Substitutions in a nanobody against a Corynebacterium sensory transduction regulator

The target is a bacterial sensory transduction regulator from Corynebacterium, possibly one domain of it: MGLATITAQRLRDVAYALGGNISHDEAVTRIWFDTVVIECQYFEEQQVLDIHGIWRPLIRGPIQNEVIAAVHDYNRNYLEPDLIFEFEETHALIVGGRCALACASGLSDVQLADFMSQSIDFIRSAIAALEEEFPELIVMEER

The starting nanobody, numbered sequentially rather than by an antibody scheme: QVQLQESGGGLVQAGGSLRLSCAASGNSFGLDVMGWYRQAPGKEREFVAAIYSDGDAFYADSVKGRFTISRDNAKNTVYLQMNSLKPEDTAVYYCASYYGRYWGQGTQVTVSS

Every structure and outcome described here is computed, and none has been measured in an experiment.

The first design carries D54W in the binder's CDR2, and predicted binding is greatly reduced. The aspartate forms a salt bridge with target R60, which a bulky, neutral indole cannot reproduce. The variant has no reliable placement on the target, so the lost charge pair is an inferred cause.

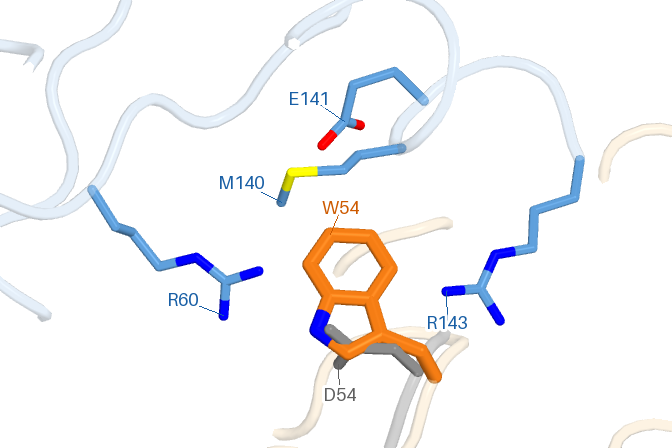
D54W laid onto the parent's pose near target R60, with the old side chain gray, the new one orange and target residues blue. Dashes in these pictures mark polar contacts in a single prediction; some don't hold up in repeat predictions, and the text doesn't count them.

With F29R in CDR1, computed binding drops sharply. The phenylalanine lies against target W32, T35, V36, V37 and R56. Arginine would bring a charge into this largely nonpolar patch, beside another arginine, which may be why no convincing complex emerges.

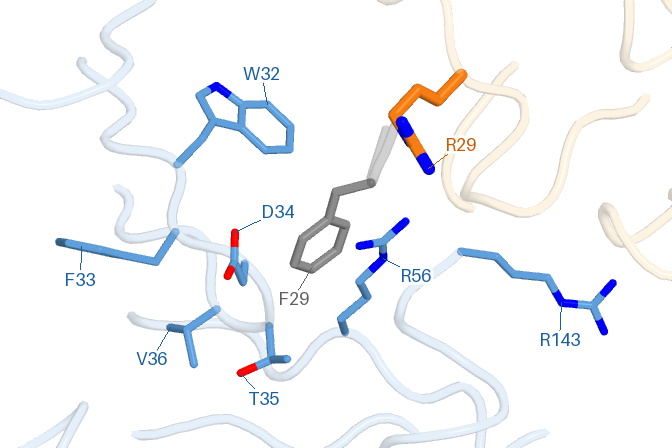
F29R overlaid on the parent's pose, with target W32, T35, V36 and R56.

Y99F in CDR3 has a strongly positive predicted effect. The tyrosine hydrogen bonds to the backbone of target R56 and touches target L58, E88 and I94, whereas the phenylalanine rests on target E88, T90 and I94. Binder Y98 takes over the backbone bond, leaving target W32 and V37 for L58, and binder F29 gains contact with target I54. Removing the hydroxyl seems to let the neighboring rings settle more favorably. This design becomes the parent sequence.

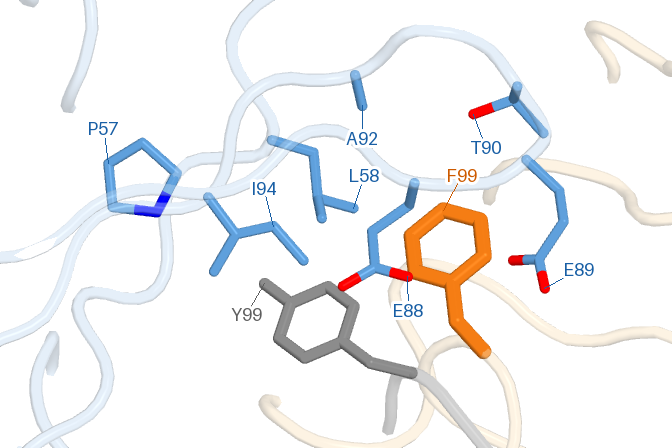
Y99F among target L58, E88, T90 and I94.

On that background, F29L is expected to hurt badly. The parent's ring reaches target W32, T35, V36, V37, I54, W55 and R56, and with leucine the binding mode becomes uncertain. Since leucine is also nonpolar, the site probably depends on the breadth and flatness of the ring.

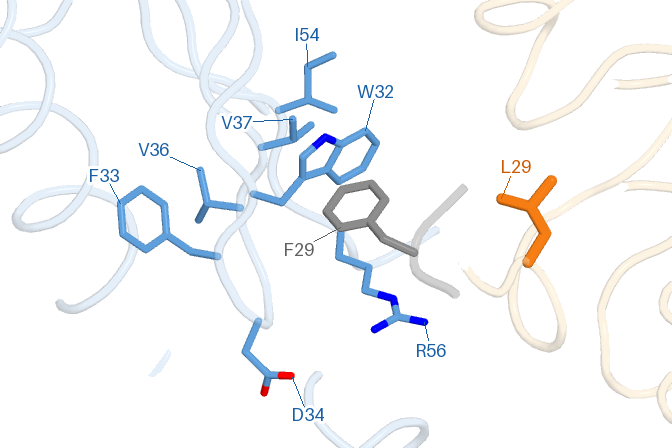
F29L superimposed on the parent's pose beside target W32, V37, I54 and R56.

Y98G in CDR3 sends computed binding far down. Glycine removes the ring that covers target I54, L58 and I94, along with the hydrogen bond to the target R56 backbone. It may also loosen the loop, though there is no dependable structure to show this.

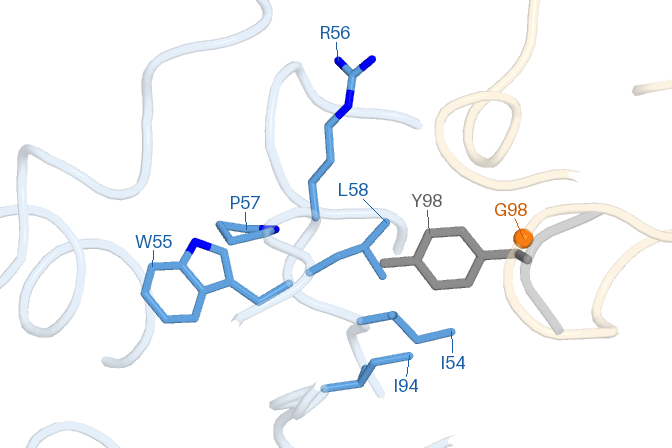
Y98G on the parent's pose, with target I54, R56, L58 and I94.

For Y98F, the predicted effect is strongly negative as well, with no well-defined complex. The ring could still cover the same target residues, but it cannot bond to the target R56 backbone. That suggests the hydroxyl matters when the ring at this position is small.

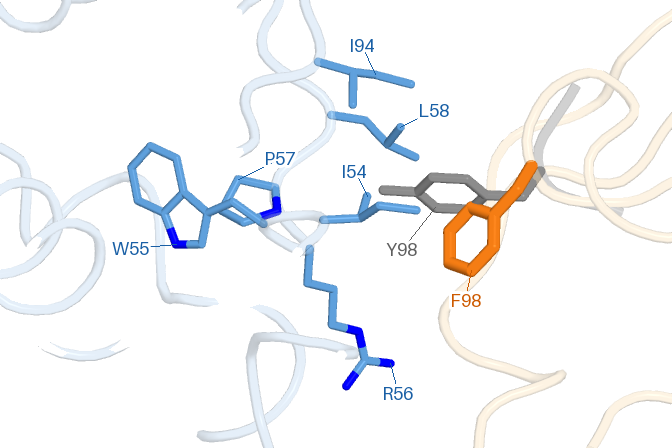
Y98F placed in the parent's pose near target I54, R56, L58 and I94.

The next design combines F58L+R101K+Y102W, and predicted binding is much reduced. In the parent sequence, F58 in CDR2 touches target T90. In CDR3, R101 pairs with target E39 and leans on I54, while Y102 lies against target R30 and W32. Each substitution keeps the broad chemistry but alters the shape. The variant cannot be placed reliably, and the loss cannot be assigned to any one change.

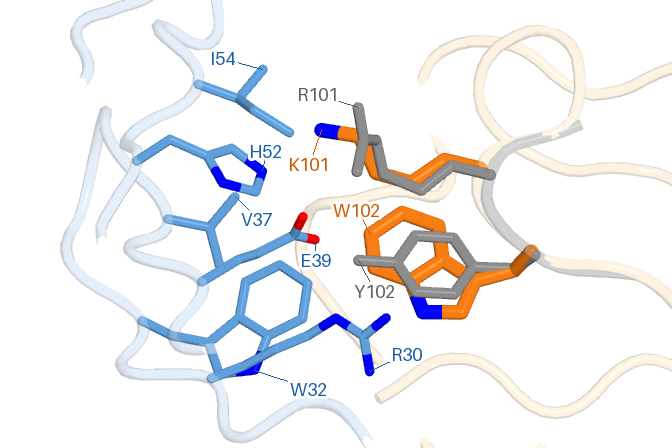
R101K and Y102W overlaid on the parent's pose, with target R30, W32, E39 and I54.

With S53Y+Y98W+Y102F, computed binding goes up. Binder position 53 in CDR2 makes no persistent contact before or after, and F102 keeps the tyrosine's contacts with target R30 and W32. Binder W98 gives up the backbone hydrogen bond but packs against target R56 as well as I54, L58 and I94. Elsewhere, binder Q1 gains a bond to the target H24 backbone, and binder F29 loses target T35. The larger indole may compensate for the missing hydroxyl as phenylalanine could not, although no substitution is isolated here. All three are carried into the new parent sequence.

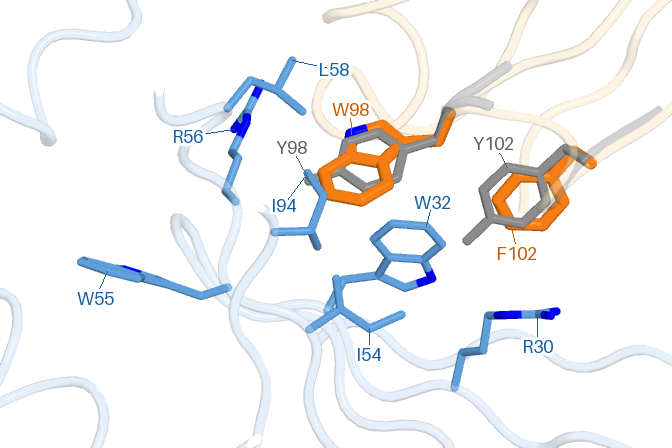
Y98W and Y102F with target R30, W32, I54, R56, L58 and I94.

The reversion F99Y greatly reduces predicted binding. The ring keeps target L58 and E88 but trades T90 for I94. Binder F29 regains target T35, while framework Y37 loses its hydrogen bond and packing with target E89, and binder Q1 loses its bond to target H24. The hydroxyl is thus disfavored in both backgrounds, perhaps because accommodating it shifts the surrounding interface.

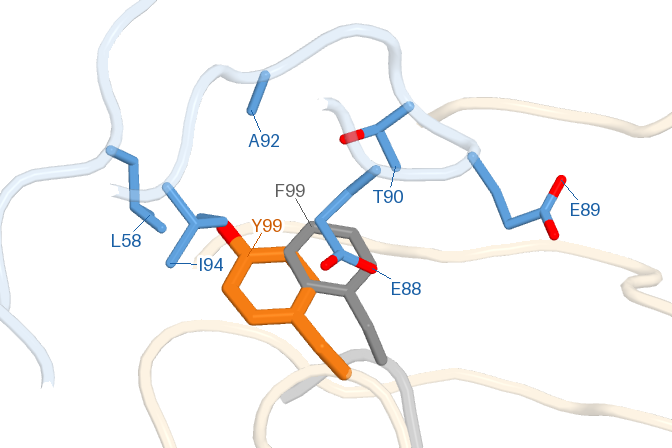
F99Y beside target L58, E88, E89, T90 and I94.

A57P in CDR2 leaves predicted binding essentially unchanged. Neither alanine nor proline makes a lasting contact with the target, and the backbone apparently tolerates the restriction. The parent sequence keeps its alanine.

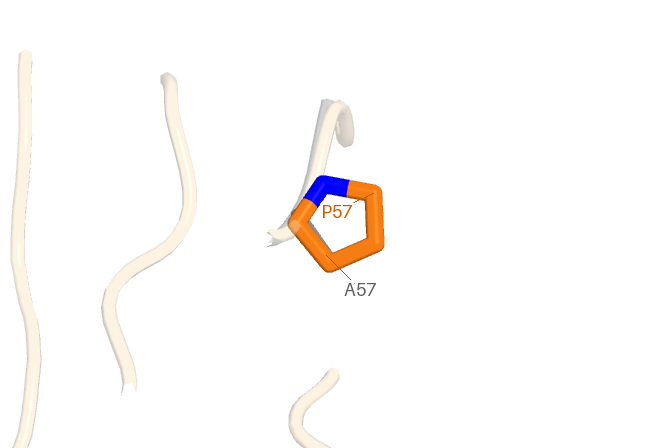
A57P, with no target residue near enough to be drawn.

F99W has a negative predicted effect. The indole retains target L58 and E88 and reaches A92 and I94, but it leaves T90, and the bond from binder Q1 to target H24 disappears. The penalty is milder than with tyrosine, yet both results suggest that a plain phenyl ring fits this spot best.

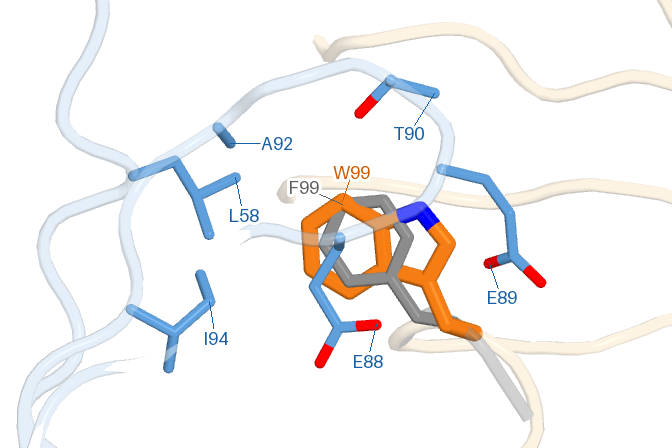
F99W among target L58, E88, T90, A92 and I94.

Computed binding falls steeply with D54Q, and the nanobody's position becomes uncertain. Glutamine can form hydrogen bonds but lacks the charge for the salt bridge to target R60. Taken with the tryptophan result, this points to a need for the carboxylate.

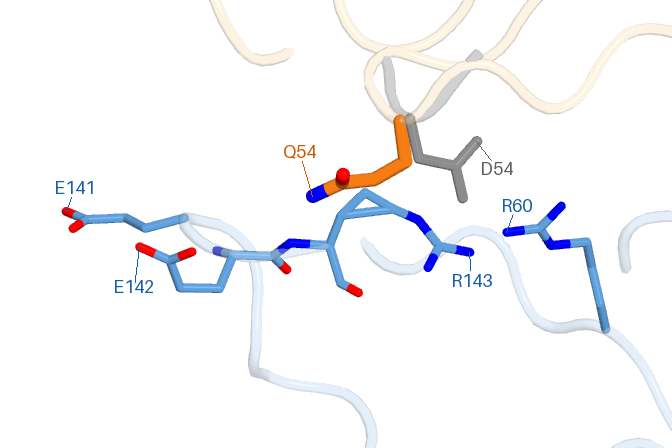
D54Q laid onto the parent's pose near target R60, E141 and R143.

F102V is expected to hurt severely. Phenylalanine, like tyrosine before it, offers a flat face to target R30 and W32. The short, branched valine probably cannot span them, and no trustworthy complex is obtained.

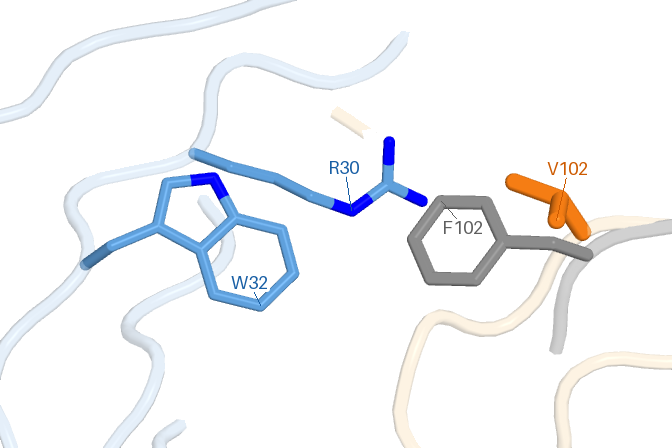
F102V in the parent's pose, with target R30 and W32.

For F29I+D32L+Y52K, predicted binding is far lower, without a settled binding mode. The design removes the ring against target W32, V36, V37, I54 and R56, and the CDR1 salt bridge to target R56. It also replaces a CDR2 tyrosine that touches target L58, R60 and T90 and hydrogen bonds to T90. Any of these losses could contribute, as could repulsion between the lysine and target R60.

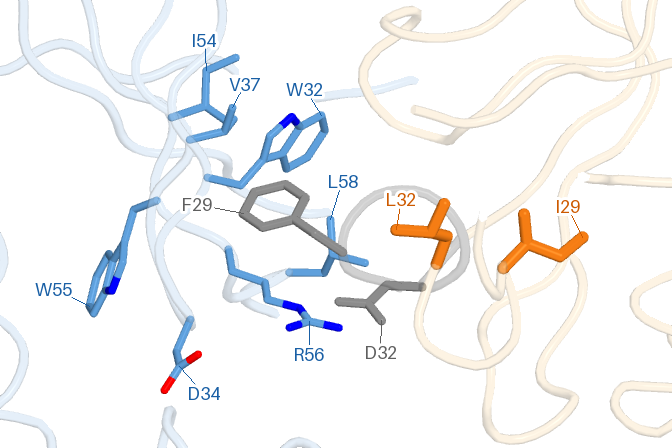
F29I and D32L superimposed on the parent's pose, with target W32, V37, I54 and R56.

The predicted effect of F29L+Y52A+F102E is strongly negative, and the placement is again unreliable. Aromatic rings are taken from the patch around target V37, from target L58, R60 and T90, and from target R30 and W32. The glutamate could in principle pair with target R30, but it does not rescue the design. F29L alone is damaging in an earlier background, so the cost of the other two is unclear.

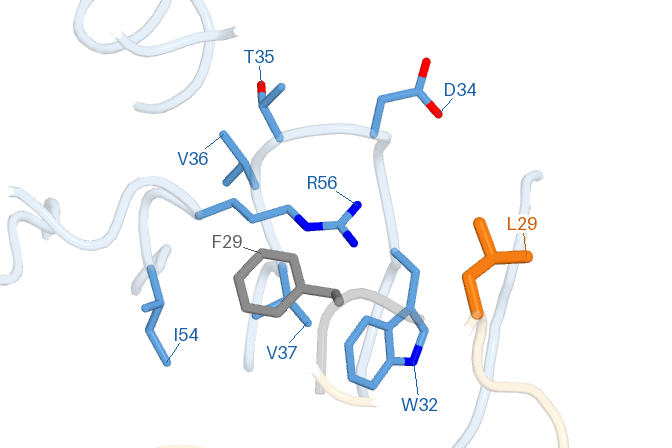
F29L from this design on the parent's pose, beside target W32, V36, V37, I54 and R56.

With Y53V+F99Y+F102Y, computed binding goes down a long way. Binder V53 only grazes target L58, binder Y99 exchanges target L58 and T90 for I94, and binder Y102 keeps target W32 but loses R30. Binder Q1 also loses its hydrogen bonds to target S23, H24 and R30. New contacts from binder F29 to target T35 and from binder W98 to target V37 do not make up the difference. Judging by its effect alone, F99Y could be enough to explain the drop.

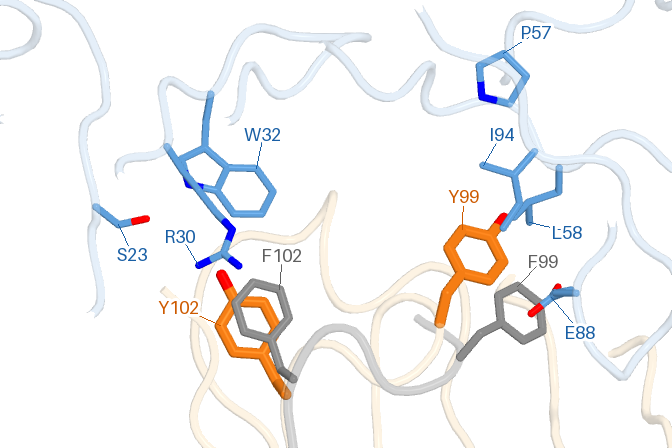
F99Y and F102Y with target R30, W32, L58, E88 and I94.

D32N+D56I+R101Y reduces predicted binding greatly and yields no credible complex. The original binder residues form salt bridges with target R56, R60 and E39, respectively, and every replacement is neutral. Lost charge complementarity is the likely cause, though the share of each bridge is unknown.

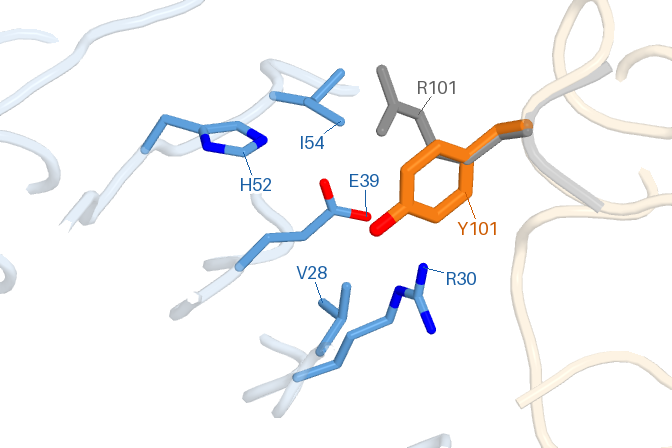
R101Y overlaid on the parent's pose near target R30, E39, H52 and I54.

The best design overall is S53Y+Y98W+Y99F+Y102F, with a confidently modelled interface and predicted binding much improved over the start. Its sequence is: QVQLQESGGGLVQAGGSLRLSCAASGNSFGLDVMGWYRQAPGKEREFVAAIYYDGDAFYADSVKGRFTISRDNAKNTVYLQMNSLKPEDTAVYYCASWFGRFWGQGTQVTVSS

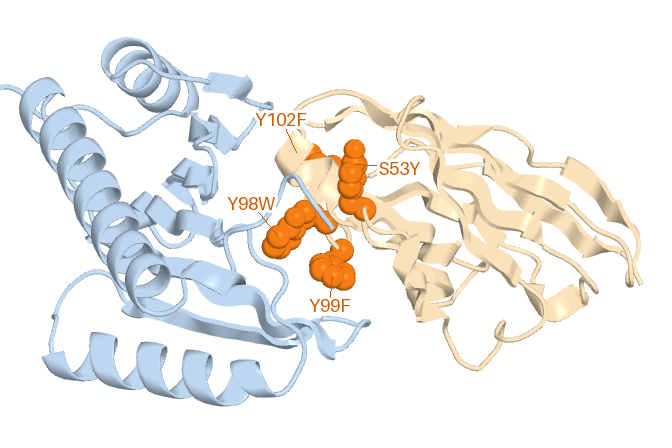
The whole final complex, with the target pale blue, the binder pale orange and the side chains of S53Y+Y98W+Y99F+Y102F as orange spheres.

The predictions favor a binder that lays aromatic rings across the target's exposed nonpolar surface. Binder position 29 does best with phenylalanine against target W32, V37 and I54, and position 99 with phenylalanine against target L58, E88 and T90. Position 98 suits tryptophan over target I54, L58 and I94, or a tyrosine that bonds to the target R56 backbone. Position 102 suits phenylalanine or tyrosine against target R30 and W32.

Around these rings, the predictions favor complementary charges, most clearly binder D54 opposite target R60. Binder D32, D56 and R101, opposite target R56, R60 and E39, also look worth keeping, as does binder Y52 with its bond to target T90, although that evidence comes only from combined substitutions. Binder positions 53 and 57 make little contact and appear more permissive. The changes to avoid are neutralizing the salt bridges, replacing the central rings with small, aliphatic or charged side chains, and putting phenylalanine at 98 or either tyrosine or tryptophan at 99.